# Changing a minibinder against a CarD family transcriptional regulator

The starting design was a 65-residue helical minibinder that lay with its first and third helices against a largely helical surface of a bacterial CarD family transcriptional regulator. All structures and binding effects described here came from computation rather than measurement.

Target sequence: MYDVGDKVVYPHHGAGTVVKKEKREVLGEQREYLTIKILHNDMTVQVPSENADKVGLRRVIGEKEIGGVLTALTGVSTEMPKNWNRRFKHNRDKMKTGDILELAEVVRNLALRDREKGLSTGEKQMFVKAKKILASELMYAKDMDEETCADWLEEVLASDSPPKKKPAAKKKAAAAATA

Starting binder: GEEEEERLEAMKEEFREIMEDIREDYGDRAYRRFLRRFLRDLKRNGGDFEAAFKAFVNRVMEELQ

Structure prediction before any mutation:
């Protein structure tokens, strides 16, 4: 069950906020609809509440899940197919799951491949999209703006091990000190 | 230059490989649908192959179930 103000992830589009919850009459029945504003592109999506789980809608991860994401982003690469076509499909299938750990694995594997061998144009496009989707969720999960999150992600990807100590999660009140 | 021509040819080869993968896994109707959309994008953007190719890759990631 979702409420206005909830931070959510919509598959293929990334993180957003529930901005409206309203009842509508459709075919003689009252149905509850969620309106979600997607963070990175100003798109809005309307989903019947009863279909939310079926379309893969989920809440943005909490603090306890961030450690696992950091481990995935700083670990050794996992095995990818050597053939370009199978590798592209392999990564696409992982991105389709909507699972942030699968997405983090794709991002890490492509970052390491780019460092070692370089990426094809199609691989670069996938890498850019995967990073955008991941960053959009982390912006909400860590309460960071887009620039700070992008810088943080690049520093994490340059690392070969998780940070030894997690930074404390920053609240929006701390961001007010940047004036 | 010669580097730009090589990069463009690599993109064209990549496009062909993805399109063959679409045909093999999803059939001729999907192949034609993606090809038609790619050609439409290419025409609309004045023949910019790289821009059309990037849009195509995004559609492959988003639409192939």

On the binder's helix 1, E14, E17 and I18 gathered around target W84, M11 touched target T121, and D25 formed a salt bridge with target K89. Helix 3 ran past target T121, G122, Q125, M126 and K129, and the binder's tail reached target K96. Each variant was compared with the best design at that point, the parent sequence. All changes were in the binder.

## N58->K

With N58->K, predicted affinity fell. On helix 3, N58 had rested against target Q125 and hydrogen-bonded to it. The variant could not be placed reliably, so its contacts are unknown, though a lysine near target K129 may have been repelled.

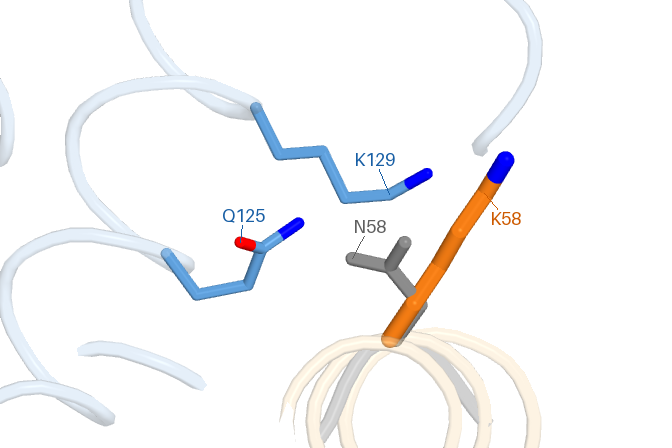
N58->K near target Q125 and K129, with the variant laid onto the earlier design's pose, the old side chain gray, the new one orange and target residues blue. The close-ups each come from a single predicted structure, whose polar contacts are dashed; only those that persist from model to model count as bonds in the text.

## M61->L

Carrying M61->L, the binder was predicted to bind far better. This helix 3 position kept target M126 and K129 and exchanged M95 for R92. Branched, less flexible leucine probably fitted the nonpolar parts of these side chains at a smaller cost in ordering. Although binder E14 lost its hydrogen bond to target W84, this variant became the parent sequence.

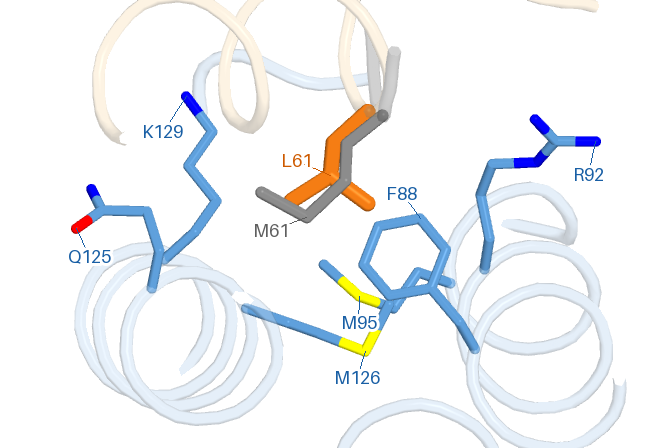
M61->L among target F88, R92, M95, Q125, M126 and K129.

## F53->L

F53->L seemed to hurt predicted binding. From helix 3, the phenylalanine had covered target T121 and G122, whereas leucine reached only T121. Glycine leaves the backbone exposed, and a broad ring probably covered that flat patch better.

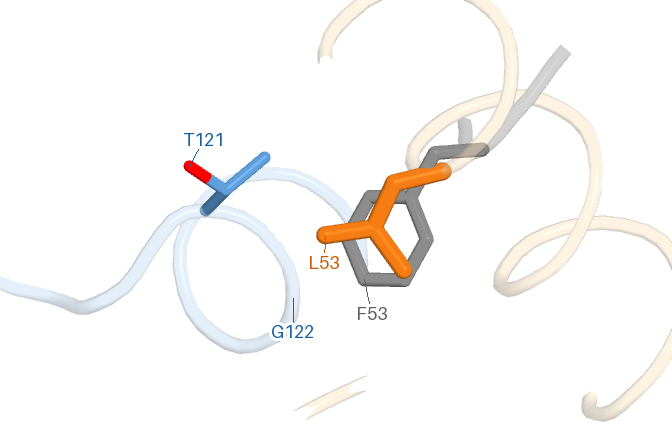
F53->L beside target T121 and G122.

## Y26->D

Y26->D was computed to disfavor complex formation. The helix 1 tyrosine had only grazed target R92, and aspartate made no lasting target contact. An acid might seem a natural partner for arginine, but this one was probably too short.

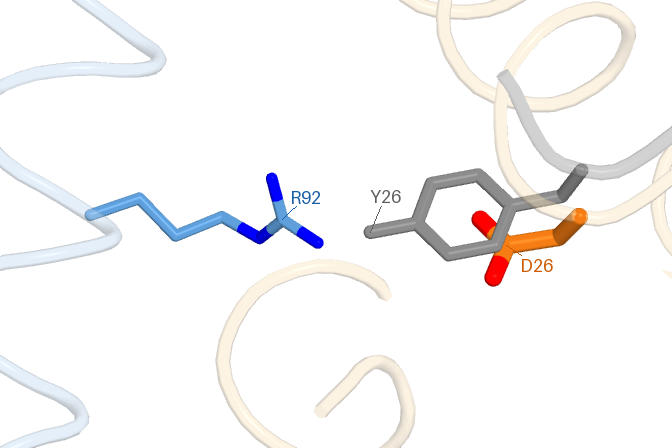
Y26->D near target R92.

## E50->M

For E50->M, predicted affinity went down. Both side chains merely brushed target T121 from helix 3, so the more hydrophobic one gained no real contact. Binder N58 also lost its hydrogen bond to target Q125, which may have contributed.

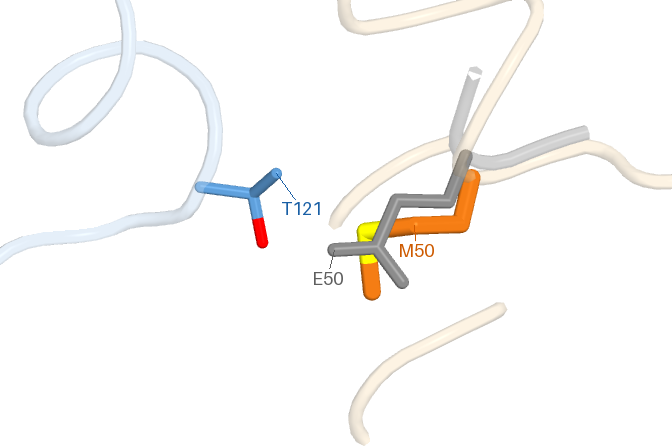
E50->M near target T121.

## N58->Y

N58->Y lowered the expected affinity. The tyrosine lay against target K129, giving up the asparagine's contact and hydrogen bond with Q125. Together with the lysine result, this suggested that a small, neutral polar residue suited the position better than a large one.

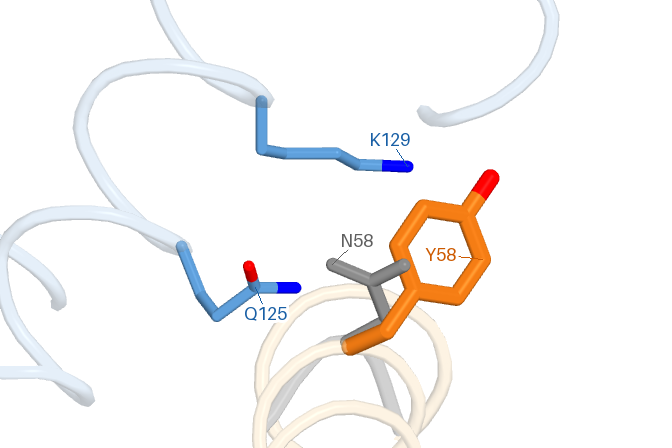
N58->Y beside target Q125 and K129.

## E62->D/Q65->P

With E62->D/Q65->P, the binder was modelled to bind better than the parent sequence. At the end of helix 3, the shorter aspartate kept the salt bridge to target K129 but no longer nestled against it. In the tail, proline kept the backbone hydrogen bond to target K96. A stiffer end may have helped, but the contacts did not explain the gain, and neither change was tested alone. Both were carried forward.

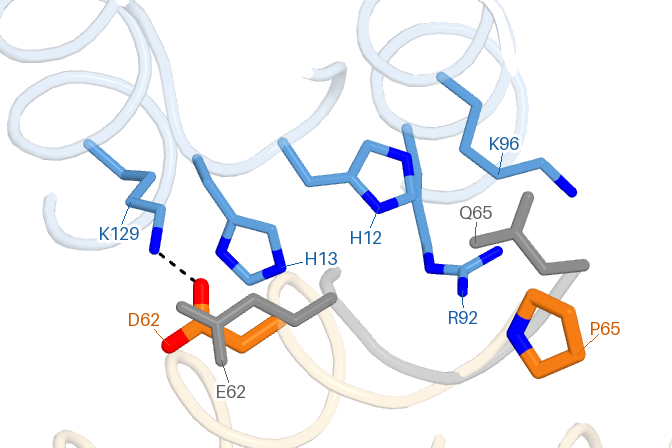
E62->D/Q65->P with target H12, H13, R92, K96 and K129.

## F53->L

On the new parent sequence, F53->L appeared to harm predicted binding. Leucine again held target T121 and left G122 uncovered, so the altered tail had not made up for losing the ring.

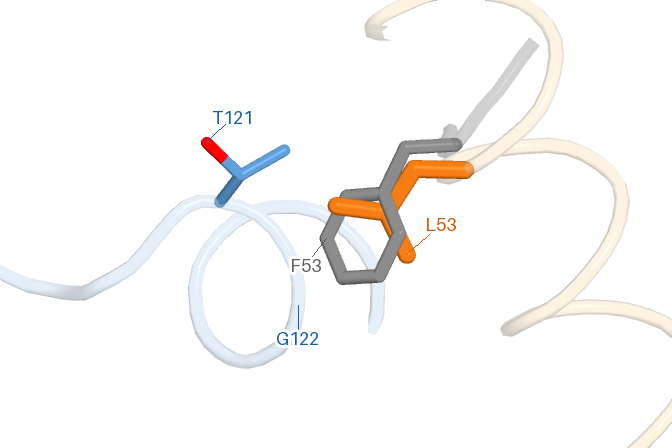
F53->L next to target T121 and G122.

## M11->L/P65->D

M11->L/P65->D was predicted to disfavor the complex strongly. On helix 1, leucine touched target T121 as methionine had. The terminal aspartate lost the backbone hydrogen bond to target K96 and hardly met that lysine, despite their opposite charges. Elsewhere, binder V57 gained target G122, and binder D21 lost its hydrogen bond to target N85. The loosened tail was a plausible cause, but the two changes could not be separated.

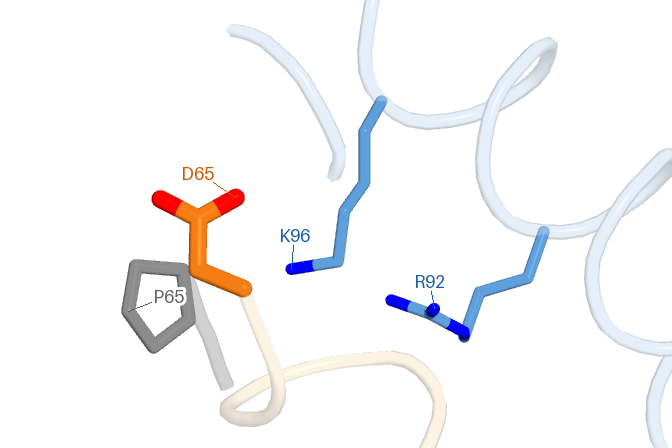
P65->D near target R92 and K96.

## D21->I

For D21->I, computed affinity went up. On helix 1, aspartate had hydrogen-bonded to target N85. Isoleucine instead lay against that residue, and binder E17 gained a backbone hydrogen bond to it. A nonpolar side chain probably cost less to bury here than a charged one, even beside a polar partner. The change joined the parent sequence.

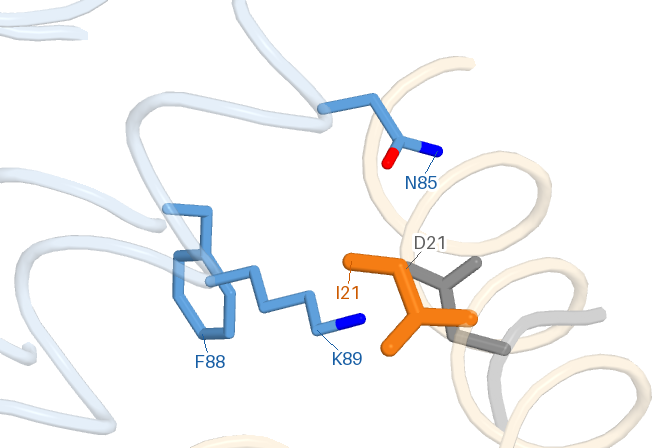
D21->I beside target N85, F88 and K89.

## E20->H/F53->Q

Under E20->H/F53->Q, predicted affinity fell sharply. Position 20 on helix 1 stayed at the fringe of target N85, while glutamine at 53 left target T121 and G122 and only skimmed Q125. Binder D25 gained a salt bridge to target R86, and D25 and Y26 settled against target K89, but hydrogen bonds from the E17 backbone to target N85 and from Y26 to target R92 disappeared. Given the leucine results, losing the ring was the likelier cause, though this pair could not prove it.

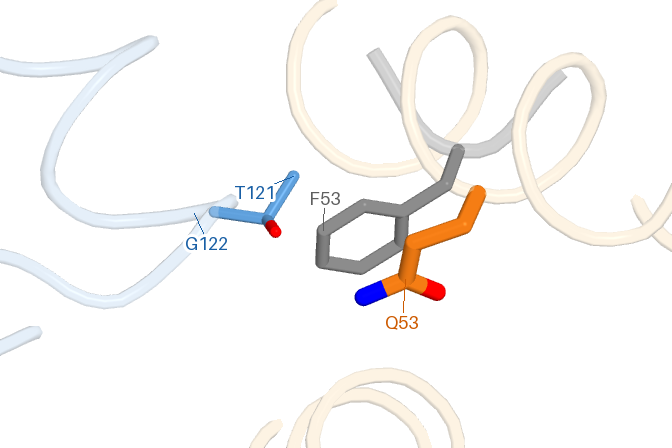
F53->Q near target T121 and G122.

## I21->Y/L64->W

Carrying I21->Y/L64->W, the binder was expected to bind far worse. Tyrosine left target N85 for K89 and hydrogen-bonded to R92, while binder Y26 lost its own bond to that arginine. In the tail, L64 had made backbone hydrogen bonds to target R92 and K96, but tryptophan kept only glancing contact. Either bulky ring could have disturbed the fit.

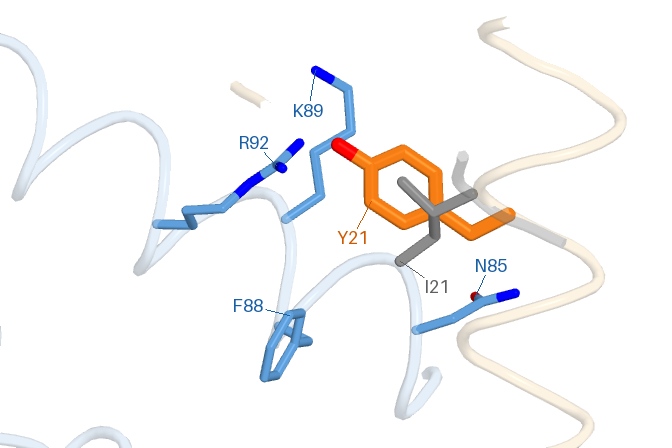
I21->Y among target N85, F88, K89 and R92.

## I21->A/L64->F

I21->A/L64->F seemed to hurt predicted binding badly. Alanine still touched target N85, and phenylalanine kept the backbone bonds to target R92 and K96. Binder I18 lost target F88, although binder E14 gained hydrogen bonds to target W84 and the T121 backbone, and binder V57 reached target G122. Alanine may have buried too little surface, or the ring may have fitted poorly; the contacts did not settle it.

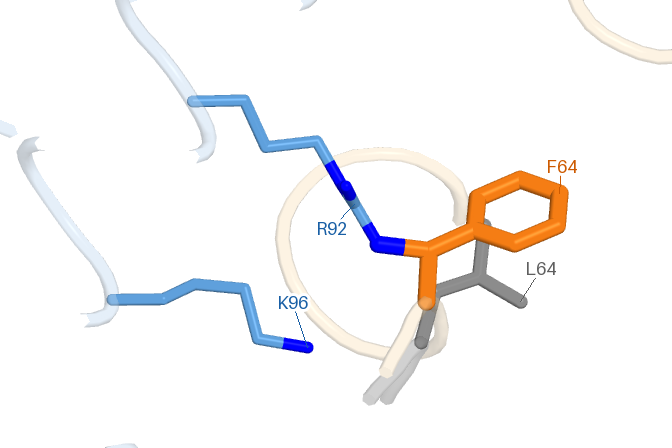
L64->F beside target R92 and K96.

## E5->R

E5->R left predicted complex formation about the same. Neither residue, early in helix 1, made a persistent target contact, which probably explains why reversing the charge mattered little. Binder L61 gained a backbone hydrogen bond to target H12, but the change was not kept.

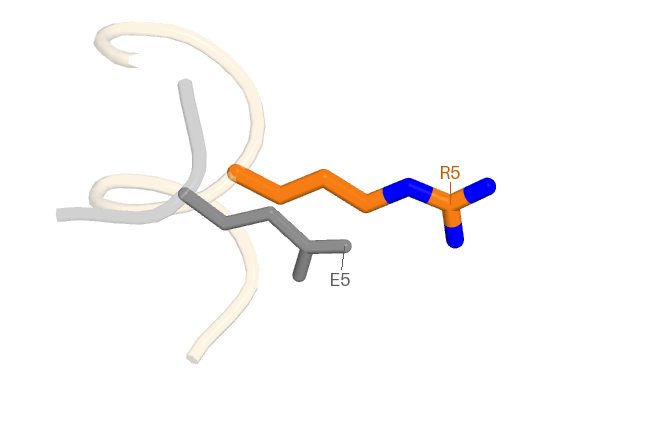
E5->R, with no target residue close enough to be drawn.

## E14->Q

For E14->Q, modelled affinity dropped. Glutamine kept the contact with target W84 and the hydrogen bond to the G122 backbone, but lost the bond to S120 in the target's loop. A charged carboxylate is probably the stronger acceptor for this cluster of donors. The backbone bond from binder E17 to target N85 also went, while one appeared from binder L61 to target H12.

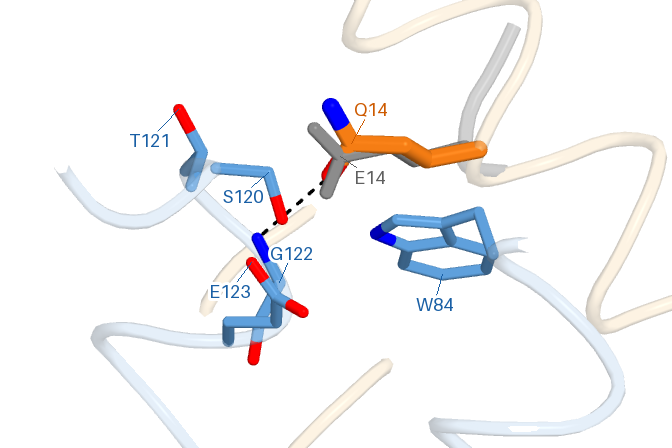
E14->Q among target W84, S120, T121, G122 and E123.

## F53->L

Introduced alongside I21, F53->L reduced predicted affinity. Target G122 was uncovered as before, and binder E17 lost its backbone bond to target N85. The preference for phenylalanine thus held across different parent sequences.

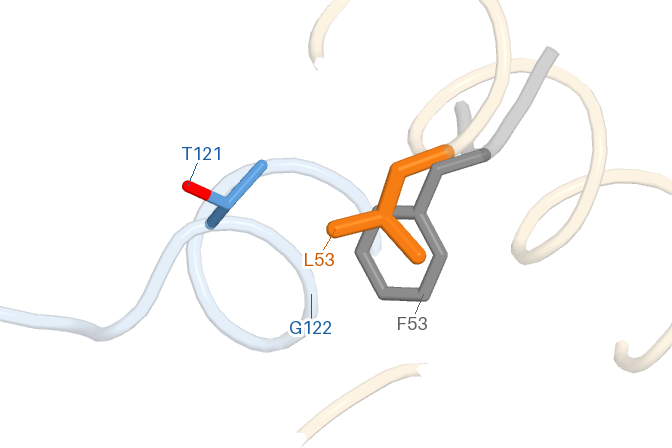
F53->L with target T121 and G122.

## I18->F

With I18->F, the binder was computed to bind worse. Both residues touched target W84 and F88 from helix 1. New contacts joined binder E14, I21 and V57 to the target's T121 backbone, W84 and G122, respectively, but the E17 backbone bond to target N85 and the Y26 bond to target R92 were lost. The larger ring may have nudged the helix out of its better position.

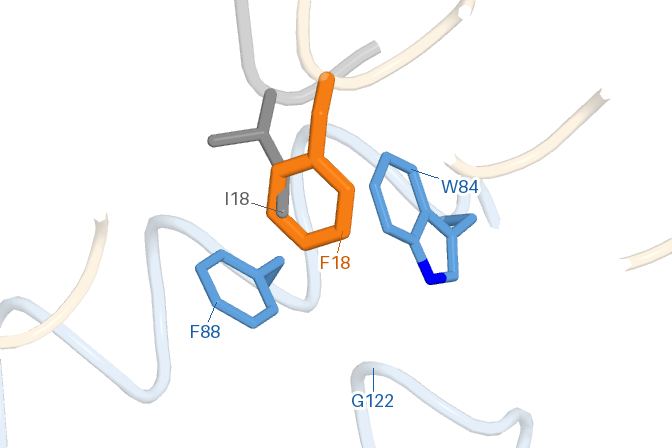
I18->F beside target W84, F88 and G122.

## E17->Q/E20->H

E17->Q/E20->H seemed to matter little for predicted binding. On helix 1, glutamine stayed against target W84 and traded the backbone hydrogen bond to N85 for simple contact, while histidine remained peripheral to N85. Neither charge appeared essential, and the parent sequence was retained. This tolerance of H20 also pointed toward F53->Q as the cause of the earlier large loss.

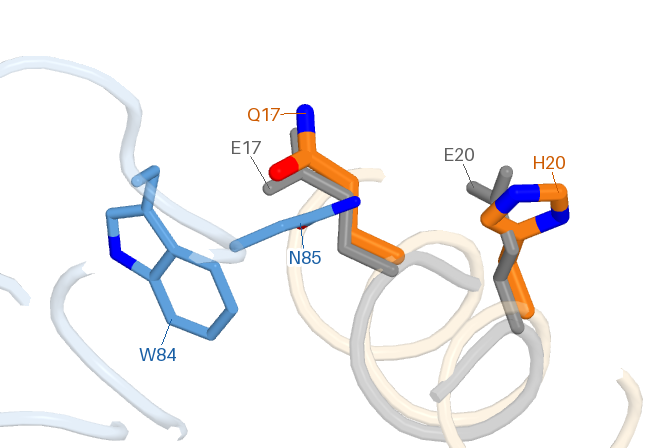
E17->Q/E20->H near target W84 and N85.

## The resulting design

The best design carried D21->I/M61->L/E62->D/Q65->P. It was predicted to bind far better than the start, with a confidently modelled interface.

Final binder: GEEEEERLEAMKEEFREIMEIIREDYGDRAYRRFLRRFLRDLKRNGGDFEAAFKAFVNRVLDELP

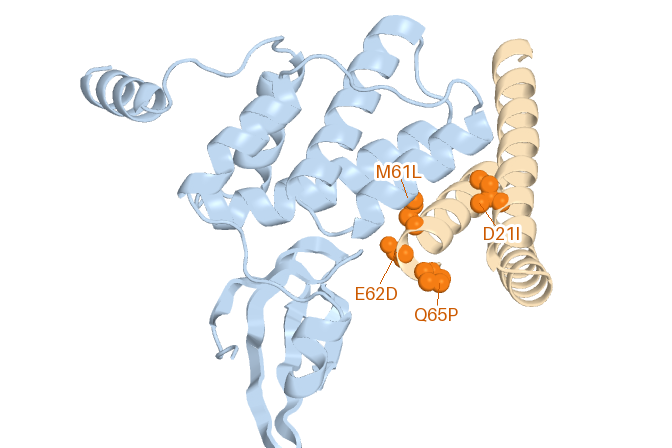
The whole final complex, with the target pale blue, the binder pale orange and side chains that differ from the start as orange spheres.

## What this target wants

The predictions favored nonpolar side chains of the right size: leucine at binder position 61 against target R92, M126 and K129, isoleucine at 21 against N85, and isoleucine at 18 against W84 and F88. Phenylalanine was preferred at 53, over the flat target patch at T121 and G122. Binder M11, K54 and V57 completed the contact along target T121, Q125 and F88, though none was tested alone.

Among polar contacts, the predictions favored glutamate at binder position 14 for target S120 and the G122 backbone, and tyrosine at 26 for R92. Binder D25 and D62 paired with target K89 and K129, and the L64 backbone held target R92 and K96. Asparagine did best at 58 and proline was retained at 65, although neither was among the final model's interface contacts.

The predictions argued against shrinking F53, neutralizing E14, shortening Y26 to aspartate, placing methionine at 50, or enlarging I18 or N58. Paired changes also cast doubt on rings at 21 and 64, alanine at 21, and leucine at 11 with aspartate at 65. Positions 5, 17 and 20 tolerated the changes tried, with little predicted gain or loss.